# Designing a minibinder for a Helicobacter typhlonius DUF1643 domain-containing protein

Target sequence: MQKILFDTYEYNDKCRFVLGNNGKNPLICIGINPSNATNQRSDKTIAKIQKIIQYNGYDGFMMINLCSKISPYPKDIPYKLADCYHNENLRHIENVSKKYPNSDVLACWGNSFYMREYLPQILLDIVNKLGKHRKWFYLKDLTKKGNPRHPLARYIPFNSELKIFDIHSYIAKNQYVKSLSCHTK

Starting binder: VEKIMEKLDKISTELFELKNAVWDVQYDLGDGPDEELNDMLDEIEEAIDDMILAVYKIEKKLMS

Folding the sequences together gives this model.
Amino acid sequence: MQKILFDTYEYNDKCRFVLGNNGKNPLICIGINPSNATNQRSDKTIAKIQKIIQYNGYDGFMMINLCSKISPYPKDIPYKLADCYHNENLRHIENVSKKYPNSDVLACWGNSFYMREYLPQILLDIVNKLGKHRKWFYLKDLTKKGNPRHPLARYIPFNSELKIFDIHSYIAKNQYVKSLSCHTK
Amino acid sequence: VEKIMEKLDKISTELFELKNAVWDVQYDLGDGPDEELNDMLDEIEEAIDDMILAVYKIEKKLMS
């Protein structure tokens, strides 16, 4: 495959920070972590996102992740926040936010949100960079554990309803206050 | 403890591979309208996630 499919691809030797297509009103999509390029499932994810955005009237997308380090599975992301390229990830997200200050956000990180204690802090930092005035959505239903679904996590037709996601309440429920308390003690 | 952590990592890897297999089933079923079947497969996926998180909880305890 030699053709460029996406006009935005921001990466280094260990991370993929942003993948997407520019537009007038792209959808910002947030997953848990990037897989490497050899996994066909990653292709199915982007293809599904492209159908979702087309159905809902978005003309592009920007895929970002809570942890930017390329790993085969969420269990392979670093155990410690200090080993996650978090500050560099935030710089890339800040640039997306400045370019698209009014874009909506689709949350799609799944139950893997609980795989590391630092993920609530990362989410808080990302929300702060994006600004809390944006509309946040999830596809169709939350998981039974209360997390926004990955687009492939179960059968979800591309025309499923985007529902308002209360990111503020989600962060409060998922112990970001405890994480901050541990850091200050 | 290192041998135990390696075995737990192998268990966790196999659980993620099963989760991918569930997604492959859902993909092969396509855009069918059977919400009951979709809900049954979602129950399997949620059970796999419960096991993944339980393995992580054990790993965290062993590393403390």

All structures and binding effects described here were predicted by computation, and none was measured in a laboratory.

## Step 1: Positions 23, 43 and 50

With tyrosine in place of Trp23, valine in place of Glu43 and glutamate in place of Asp50, the binder scored far below the starting design. Tyr23 still lay against the target's His150, Leu152 and Ala153, but lacked tryptophan's hydrogen bond to the Leu152 backbone. Val43 gave up a marginal contact. Glu50 kept the salt bridge to target Lys145, while binder Glu46 lost its own. No single mutation could be blamed, and the start remained the working design.

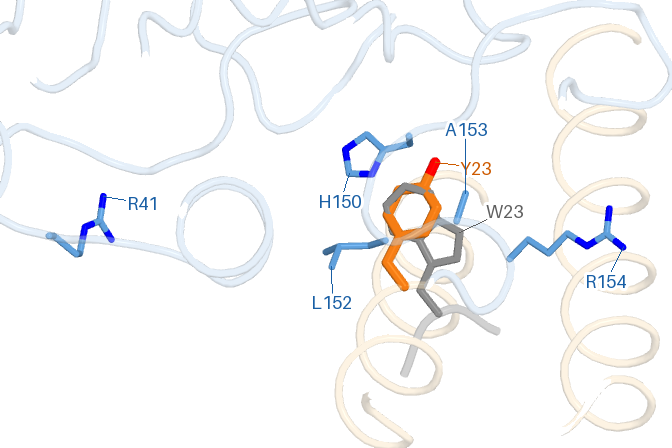
Tyrosine in place of binder Trp23 near target His150, Leu152 and Ala153, with the old side chain gray, the new one orange and target residues blue. These views use one predicted model apiece and draw its polar contacts as dashes; some don't hold up in repeat predictions, and the text doesn't count them.

## Step 2: Positions 42 and 53

Methionine in place of Asp42 and isoleucine in place of Leu53 were predicted to weaken binding. Met42 rested against target Arg154 but, being uncharged, could not keep the salt bridge to Arg149. Leu53 had touched the target's Tyr114, Met115 and Lys145, whereas isoleucine, which branches closer to the backbone, reached only Lys145. Either loss could have mattered, and neither mutation was kept.

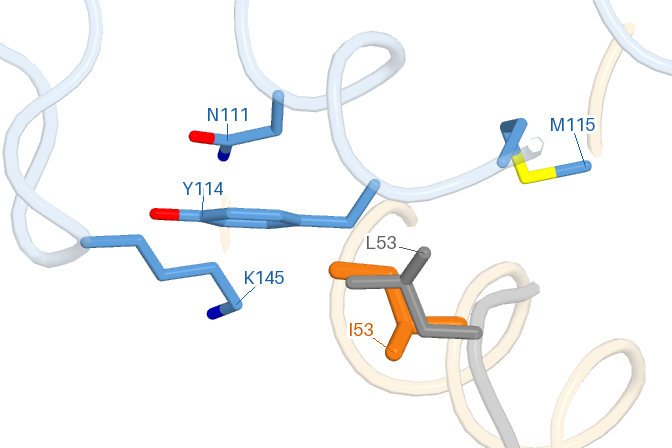
Isoleucine in place of binder Leu53, with target Tyr114, Met115 and Lys145.

## Step 3: Positions 16 and 45

Tyrosine in place of Phe16 and lysine in place of Glu45 gave a predicted loss. Tyr16 stayed against the target's Tyr73 and Pro74 but left Lys75. Lys45 gained a hydrogen bond to the backbone of target Ala153, yet brought positive charge near Arg154, which may have been unfavorable. The working design was unchanged.

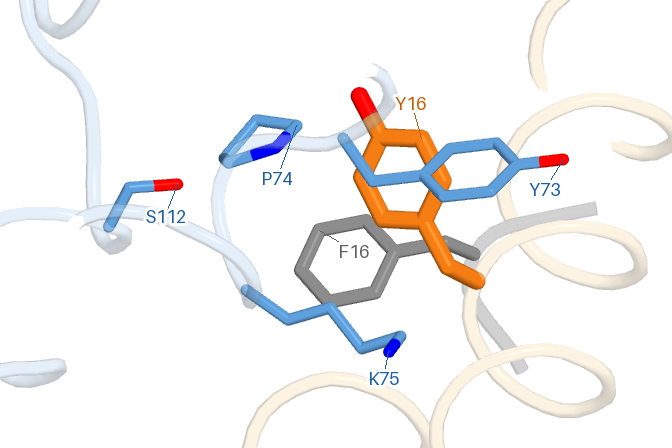
Tyrosine in place of binder Phe16, beside target Tyr73, Pro74 and Lys75.

## Step 4: Positions 26 and 31

With histidine in place of Gln26 and glutamate in place of Asp31, the binder was predicted to bind better. Gln26 had simply leaned on target Arg154. His26 lay against both Arg154 and Tyr155 and hydrogen-bonded to their backbone, a plausible benefit of a flat ring with polar nitrogens. The longer Glu31 reached target Phe158, and binder Gly32 and Glu45 gained hydrogen bonds to the same target loop. Both mutations entered the working design.

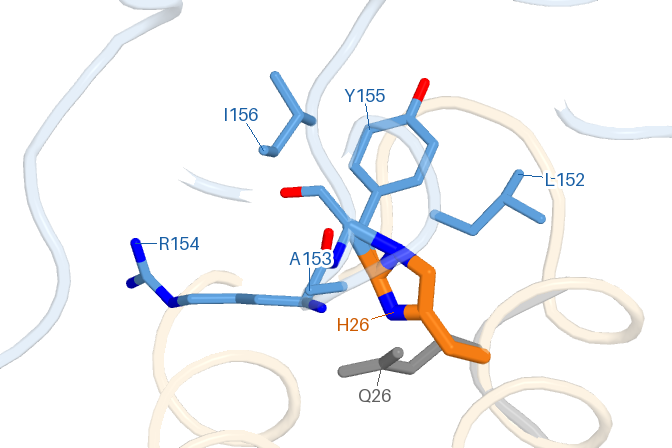
Histidine in place of binder Gln26, with target Arg154 and Tyr155.

## Step 5: Positions 31 and 32

Lysine in place of Glu31 and serine in place of Gly32 left predicted binding about the same. The contact with target Phe158 disappeared, as did the glycine's backbone hydrogen bond to target Tyr155, which both new residues only grazed. Those interactions therefore seemed dispensable, pointing indirectly to His26 as the more useful part of step 4. Glu31 and Gly32 stayed.

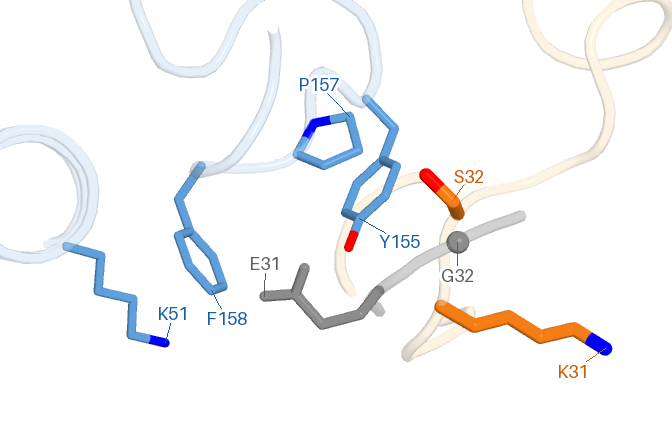
Lysine and serine in place of binder Glu31 and Gly32, near target Tyr155 and Phe158.

## Step 6: Positions 12 and 45

Aspartate in place of Ser12 and isoleucine in place of Glu45 produced a large predicted loss. Ser12 had sat against target Lys75, and Glu45 had touched target Ala153 and hydrogen-bonded to the Arg154 backbone, which an isoleucine side chain cannot do. The variant could not be placed reliably on the target, so its contacts offered no explanation. It was set aside.

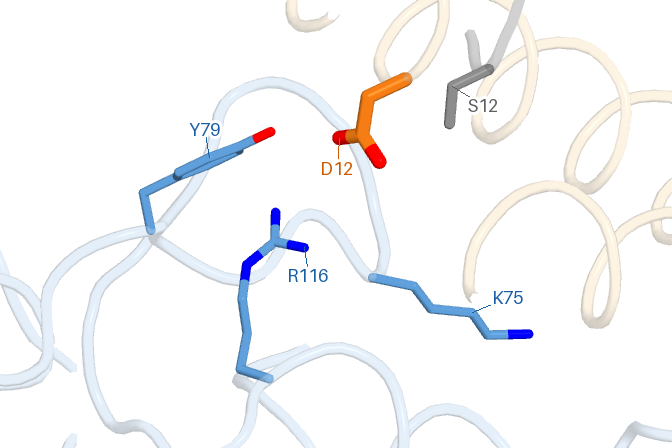
Aspartate in place of binder Ser12, with target Lys75, Tyr79 and Arg116.

## Step 7: Positions 27 and 29

The predicted effect of tryptophan in place of Tyr27 and methionine in place of Leu29 was positive. Trp27 retained the contact with target Lys44 and extended to Leu152, probably because its larger ring could cover more nonpolar surface. Neither residue at position 29 touched the target consistently. That made tryptophan the likelier contributor, though it was not tested alone. Both mutations were carried forward.

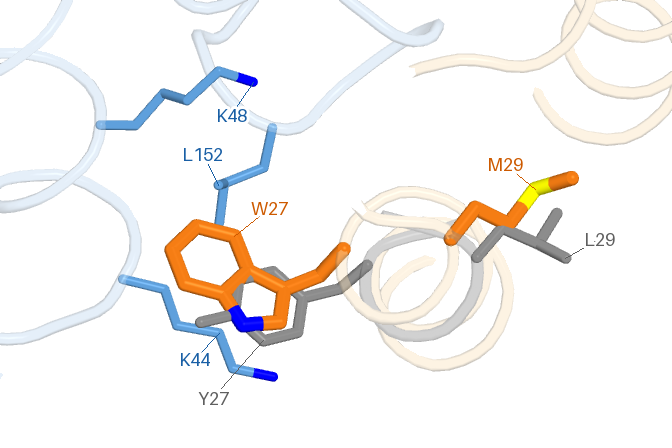
Tryptophan and methionine in place of binder Tyr27 and Leu29, with target Lys44, Lys48 and Leu152.

## Step 8: Positions 49 and 53

A variant with glutamate in place of both Asp49 and Leu53 scored below the working design. The longer acid at position 49 lost the hydrogen bond to target Asn111. Glu53 formed a salt bridge with target Lys145 and stayed against Tyr114, but lost Met115, as isoleucine had. Binder Glu35 also lost its salt bridges. The new charge pair apparently did not compensate, and the variant was dropped.

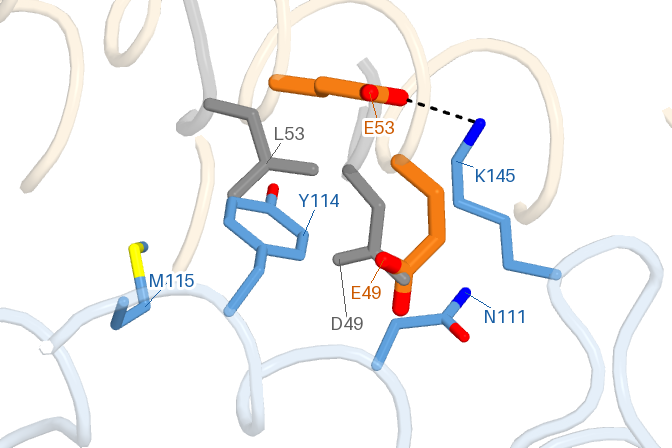
Glutamate in place of binder Asp49 and Leu53, facing target Asn111, Tyr114, Met115 and Lys145.

## Step 9: Positions 23, 30 and 38

Aspartate in place of Trp23, glutamine in place of Gly30 and serine in place of Asn38 had a roughly neutral predicted effect. Asp23 kept target Leu152 but lost His150 and Ala153. Gln30 supplied a side chain where there had been none, meeting target Tyr155 and Phe158 and hydrogen-bonding to the Ile156 backbone. Ser38 preserved a hydrogen bond to the target's Tyr155 backbone, with less packing. Gains and losses may have cancelled, and the working design stood.

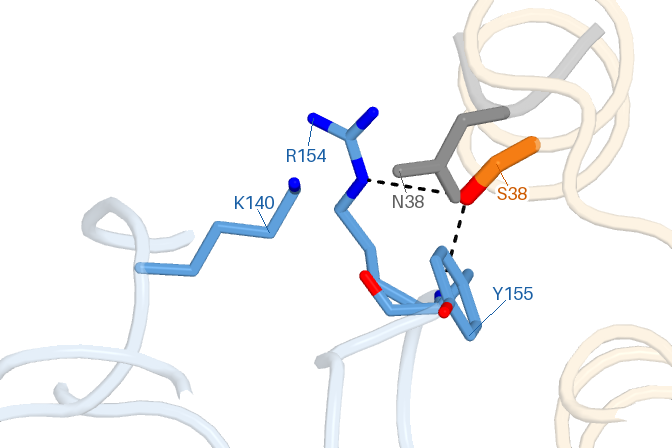
Serine in place of binder Asn38, with target Lys140, Arg154 and Tyr155.

## Step 10: Positions 16 and 17

Proline in place of Phe16 and isoleucine in place of Glu17 were predicted to weaken binding greatly. The phenyl ring's contacts with target Tyr73, Pro74 and Lys75 vanished, and binder Ser12 and Thr13 also lost their packing against Lys75. Proline lacks the amide hydrogen needed within a helix, so it may have distorted the first helix too. Position 17 had little contact to lose. Neither mutation was retained.

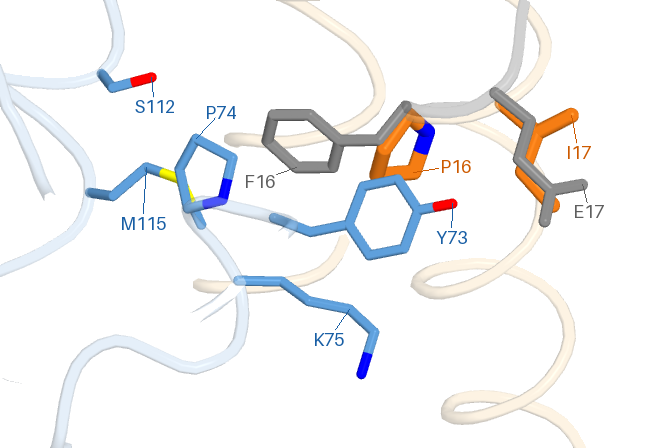
Proline and isoleucine in place of binder Phe16 and Glu17, near target Tyr73, Pro74 and Lys75.

## Step 11: Positions 30, 38 and 56

Glutamine in place of Gly30, serine in place of Asn38 and alanine in place of Tyr56 brought a predicted gain. Gln30 again met target Tyr155 and Phe158, while Ser38 hydrogen-bonded to target Arg154 and the Tyr155 backbone. Binder Trp27 and Met29 gained contacts with that loop as well. Ala56 kept target Met115 but gave up Tyr79 and Arg116, suggesting that the ring was unnecessary. The difference from step 9 could reflect keeping Trp23, introducing Ala56, or both. All three mutations joined the working design.

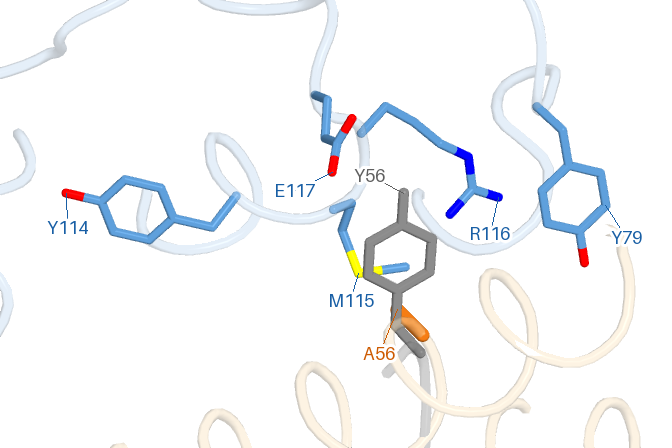
Alanine in place of binder Tyr56, with target Tyr79, Met115 and Arg116.

## Step 12: Positions 20 and 23

With tyrosine in place of Asn20 and aspartate in place of Trp23, the binder scored about level with the working design. Asn20 had only brushed target Tyr73, whereas Tyr20 lay against it and hydrogen-bonded to the Pro72 backbone. Asp23 again touched only target Leu152. Either the tryptophan contributed little or new contacts made up for it, as in step 9. The mutations were not adopted.

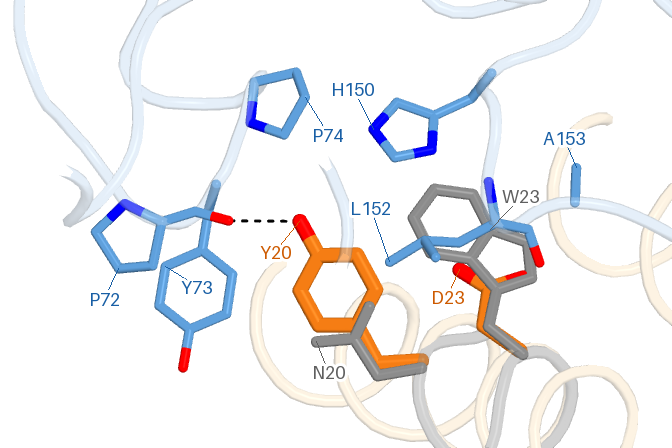
Tyrosine and aspartate in place of binder Asn20 and Trp23, with target Pro72, Tyr73 and Leu152.

## Step 13: Positions 46 and 53

Phenylalanine in place of Glu46 and tryptophan in place of Leu53 had a strongly negative predicted effect. Glu46 had hydrogen-bonded to target Asn111 and the Lys145 backbone and paired with that lysine's charge, all beyond a phenyl ring. Tryptophan may also have been too bulky for leucine's site beside target Tyr114 and Met115. No dependable binding arrangement emerged to check either idea, and the pair was discarded.

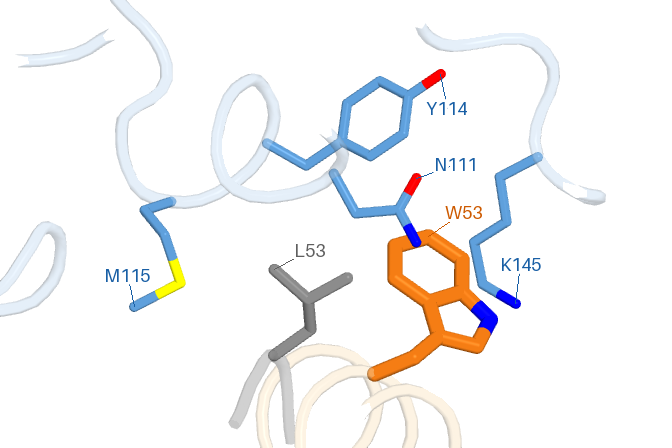
Tryptophan in place of binder Leu53, with target Tyr114, Met115 and Lys145.

## Step 14: Positions 35 and 46

With arginine in place of Glu35 and proline in place of Glu46, the binder was predicted to bind far worse. The charge reversal removed salt bridges to target Lys140 and Arg154. Pro46 lost the glutamate's whole network around target Asn111, Lys144 and Lys145, and may have bent the second helix. Binder His26 also lost its hydrogen bond to the target's Arg154 backbone. Both glutamates stayed in the working design.

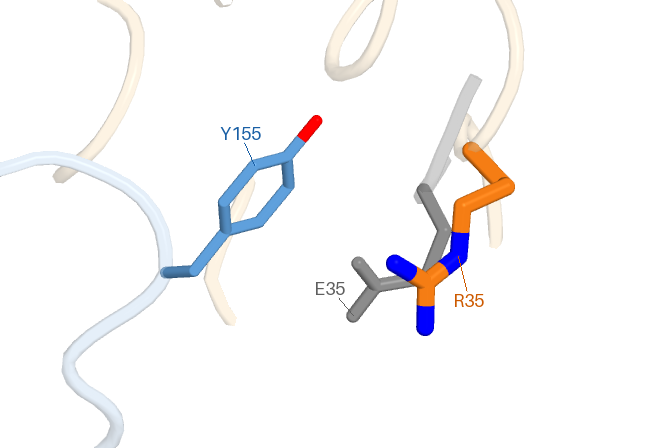
Arginine in place of binder Glu35 near target Tyr155, with the old binder laid onto the new pose.

## Step 15: Positions 26, 30 and 46

Asparagine in place of His26, glutamate in place of Gln30 and tyrosine in place of Glu46 resulted in a predicted loss. Asn26 hydrogen-bonded to the backbone of target Leu152 instead of Arg154 and Tyr155. Glu30 left the target's Tyr155 and Phe158, perhaps because a charge suited that aromatic surface less than a neutral amide. Tyr46 touched target Lys144 and Lys145 without the earlier polar bonds. Any of these could have contributed, and none was kept.

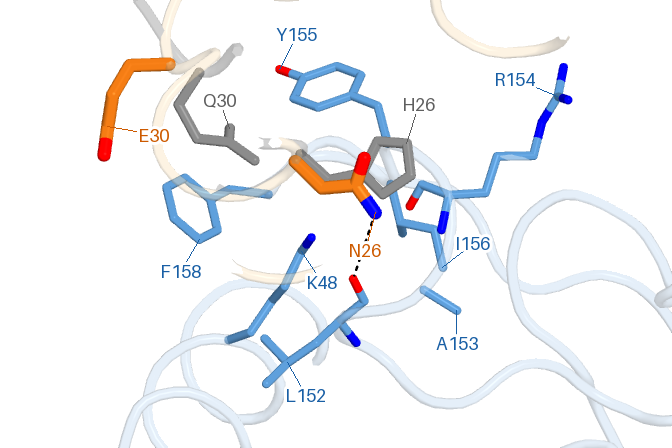
Asparagine and glutamate in place of binder His26 and Gln30, with target Leu152, Arg154, Tyr155 and Phe158.

## Step 16: Positions 30 and 56

A binder with phenylalanine in place of Gln30 and lysine in place of Ala56 scored far below the working design. Its position on the target was too uncertain to show why. A rigid ring might have crowded target Tyr155 and Phe158, and lysine might have been repelled by target Arg116. Size alone was an unlikely problem at position 56, which had accommodated tyrosine. The variant was not pursued.

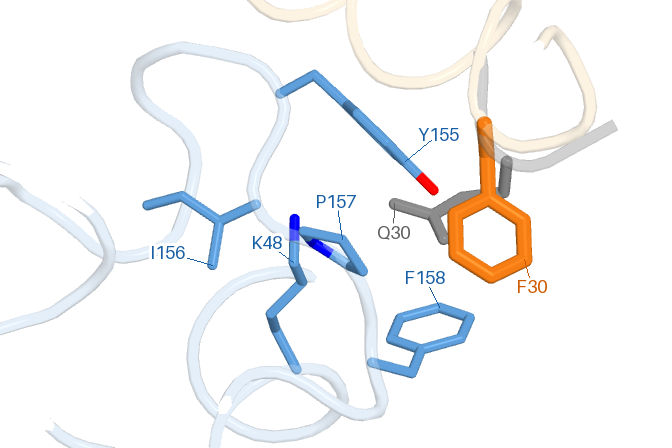
Phenylalanine in place of binder Gln30 near target Tyr155 and Phe158, with the variant laid onto the earlier design's pose.

## Step 17: Positions 35 and 52

Arginine in place of Glu35 and phenylalanine in place of Ile52 led to a large predicted loss. Arg35 again lost the salt bridges, and this time sat near the like charge of target Lys140. Phe52 kept target Met115 and added Pro74, but binder Phe16 and Thr13 lost interactions with target Lys75, possibly through crowding. The echo of step 14 cast suspicion on arginine without isolating it. The working design was retained.

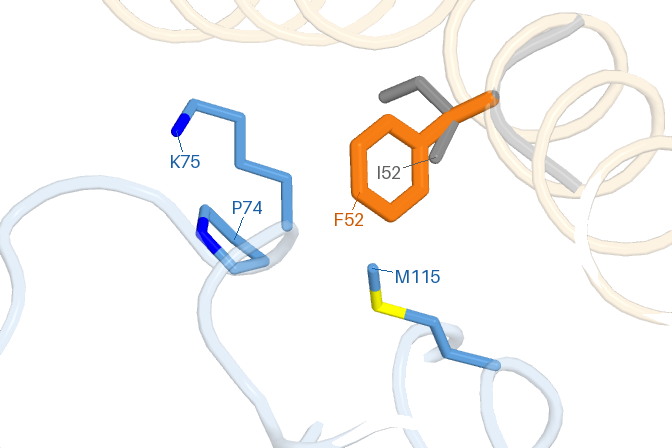
Phenylalanine in place of binder Ile52, with target Pro74, Lys75 and Met115.

## Step 18: Positions 43 and 45

The predicted effect of serine in place of Glu43 and lysine in place of Glu45 was strongly negative. Ser43 gained a hydrogen bond to target Lys144, while Lys45 left target Ala153 and only skimmed Arg154. Farther away, binder Asp24, Trp27 and Met29 lost contacts. The local changes did not readily explain so large a loss, though trading two acids for a neutral and a basic residue may have reduced attraction to this lysine- and arginine-rich surface. Neither mutation was kept.

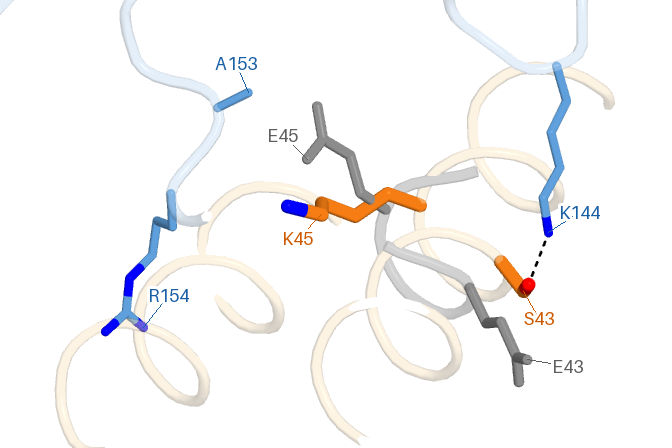
Serine and lysine in place of binder Glu43 and Glu45, with target Lys144, Ala153 and Arg154.

## The final design and what the target favors

The best design was the one from step 11, carrying His26, Trp27, Met29, Gln30, Glu31, Ser38 and Ala56. It was predicted to bind far better than the start, with a confidently modelled interface.

Final binder: VEKIMEKLDKISTELFELKNAVWDVHWDMQEGPDEELSDMLDEIEEAIDDMILAVAKIEKKLMS

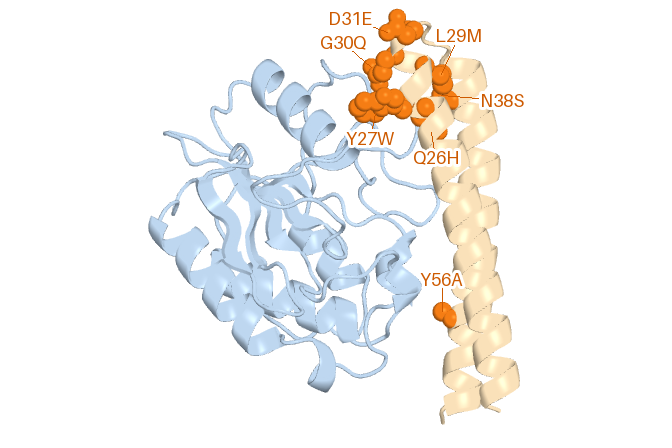
The final complex, with the target pale blue, the binder pale orange and side chains that differ from the start as orange spheres.

The predictions favored close coverage of the target loop from Leu152 to Phe158, where every improving step added contacts. The preferred binder residues there were a hydrogen-bonding ring at position 26, a large aromatic at 27 and a neutral amide at 30, with a small polar residue at 38. Because mutations always came in groups, these individual preferences remained inferences.

Along the binder's second helix, the predictions favored acids: Glu35 for target Lys140 and Arg154, Asp42 for Arg149, Glu46 for Asn111 and Lys145, and Asp49 for Asn111. Nonpolar contact came from binder Phe16 against target Tyr73, Pro74 and Lys75, and from binder Ile52 and Leu53 against target Met115. Alanine sufficed at binder position 56, and positions 23, 31 and 32 showed some tolerance.

The predictions argued against proline within either helix, positive charge at binder positions 35 and 45, and bulky aromatics at 30, 46, 52 and 53. Every variant that replaced binder Phe16, Glu35, Glu45, Glu46 or Leu53 was predicted to bind worse, making those the residues to preserve first.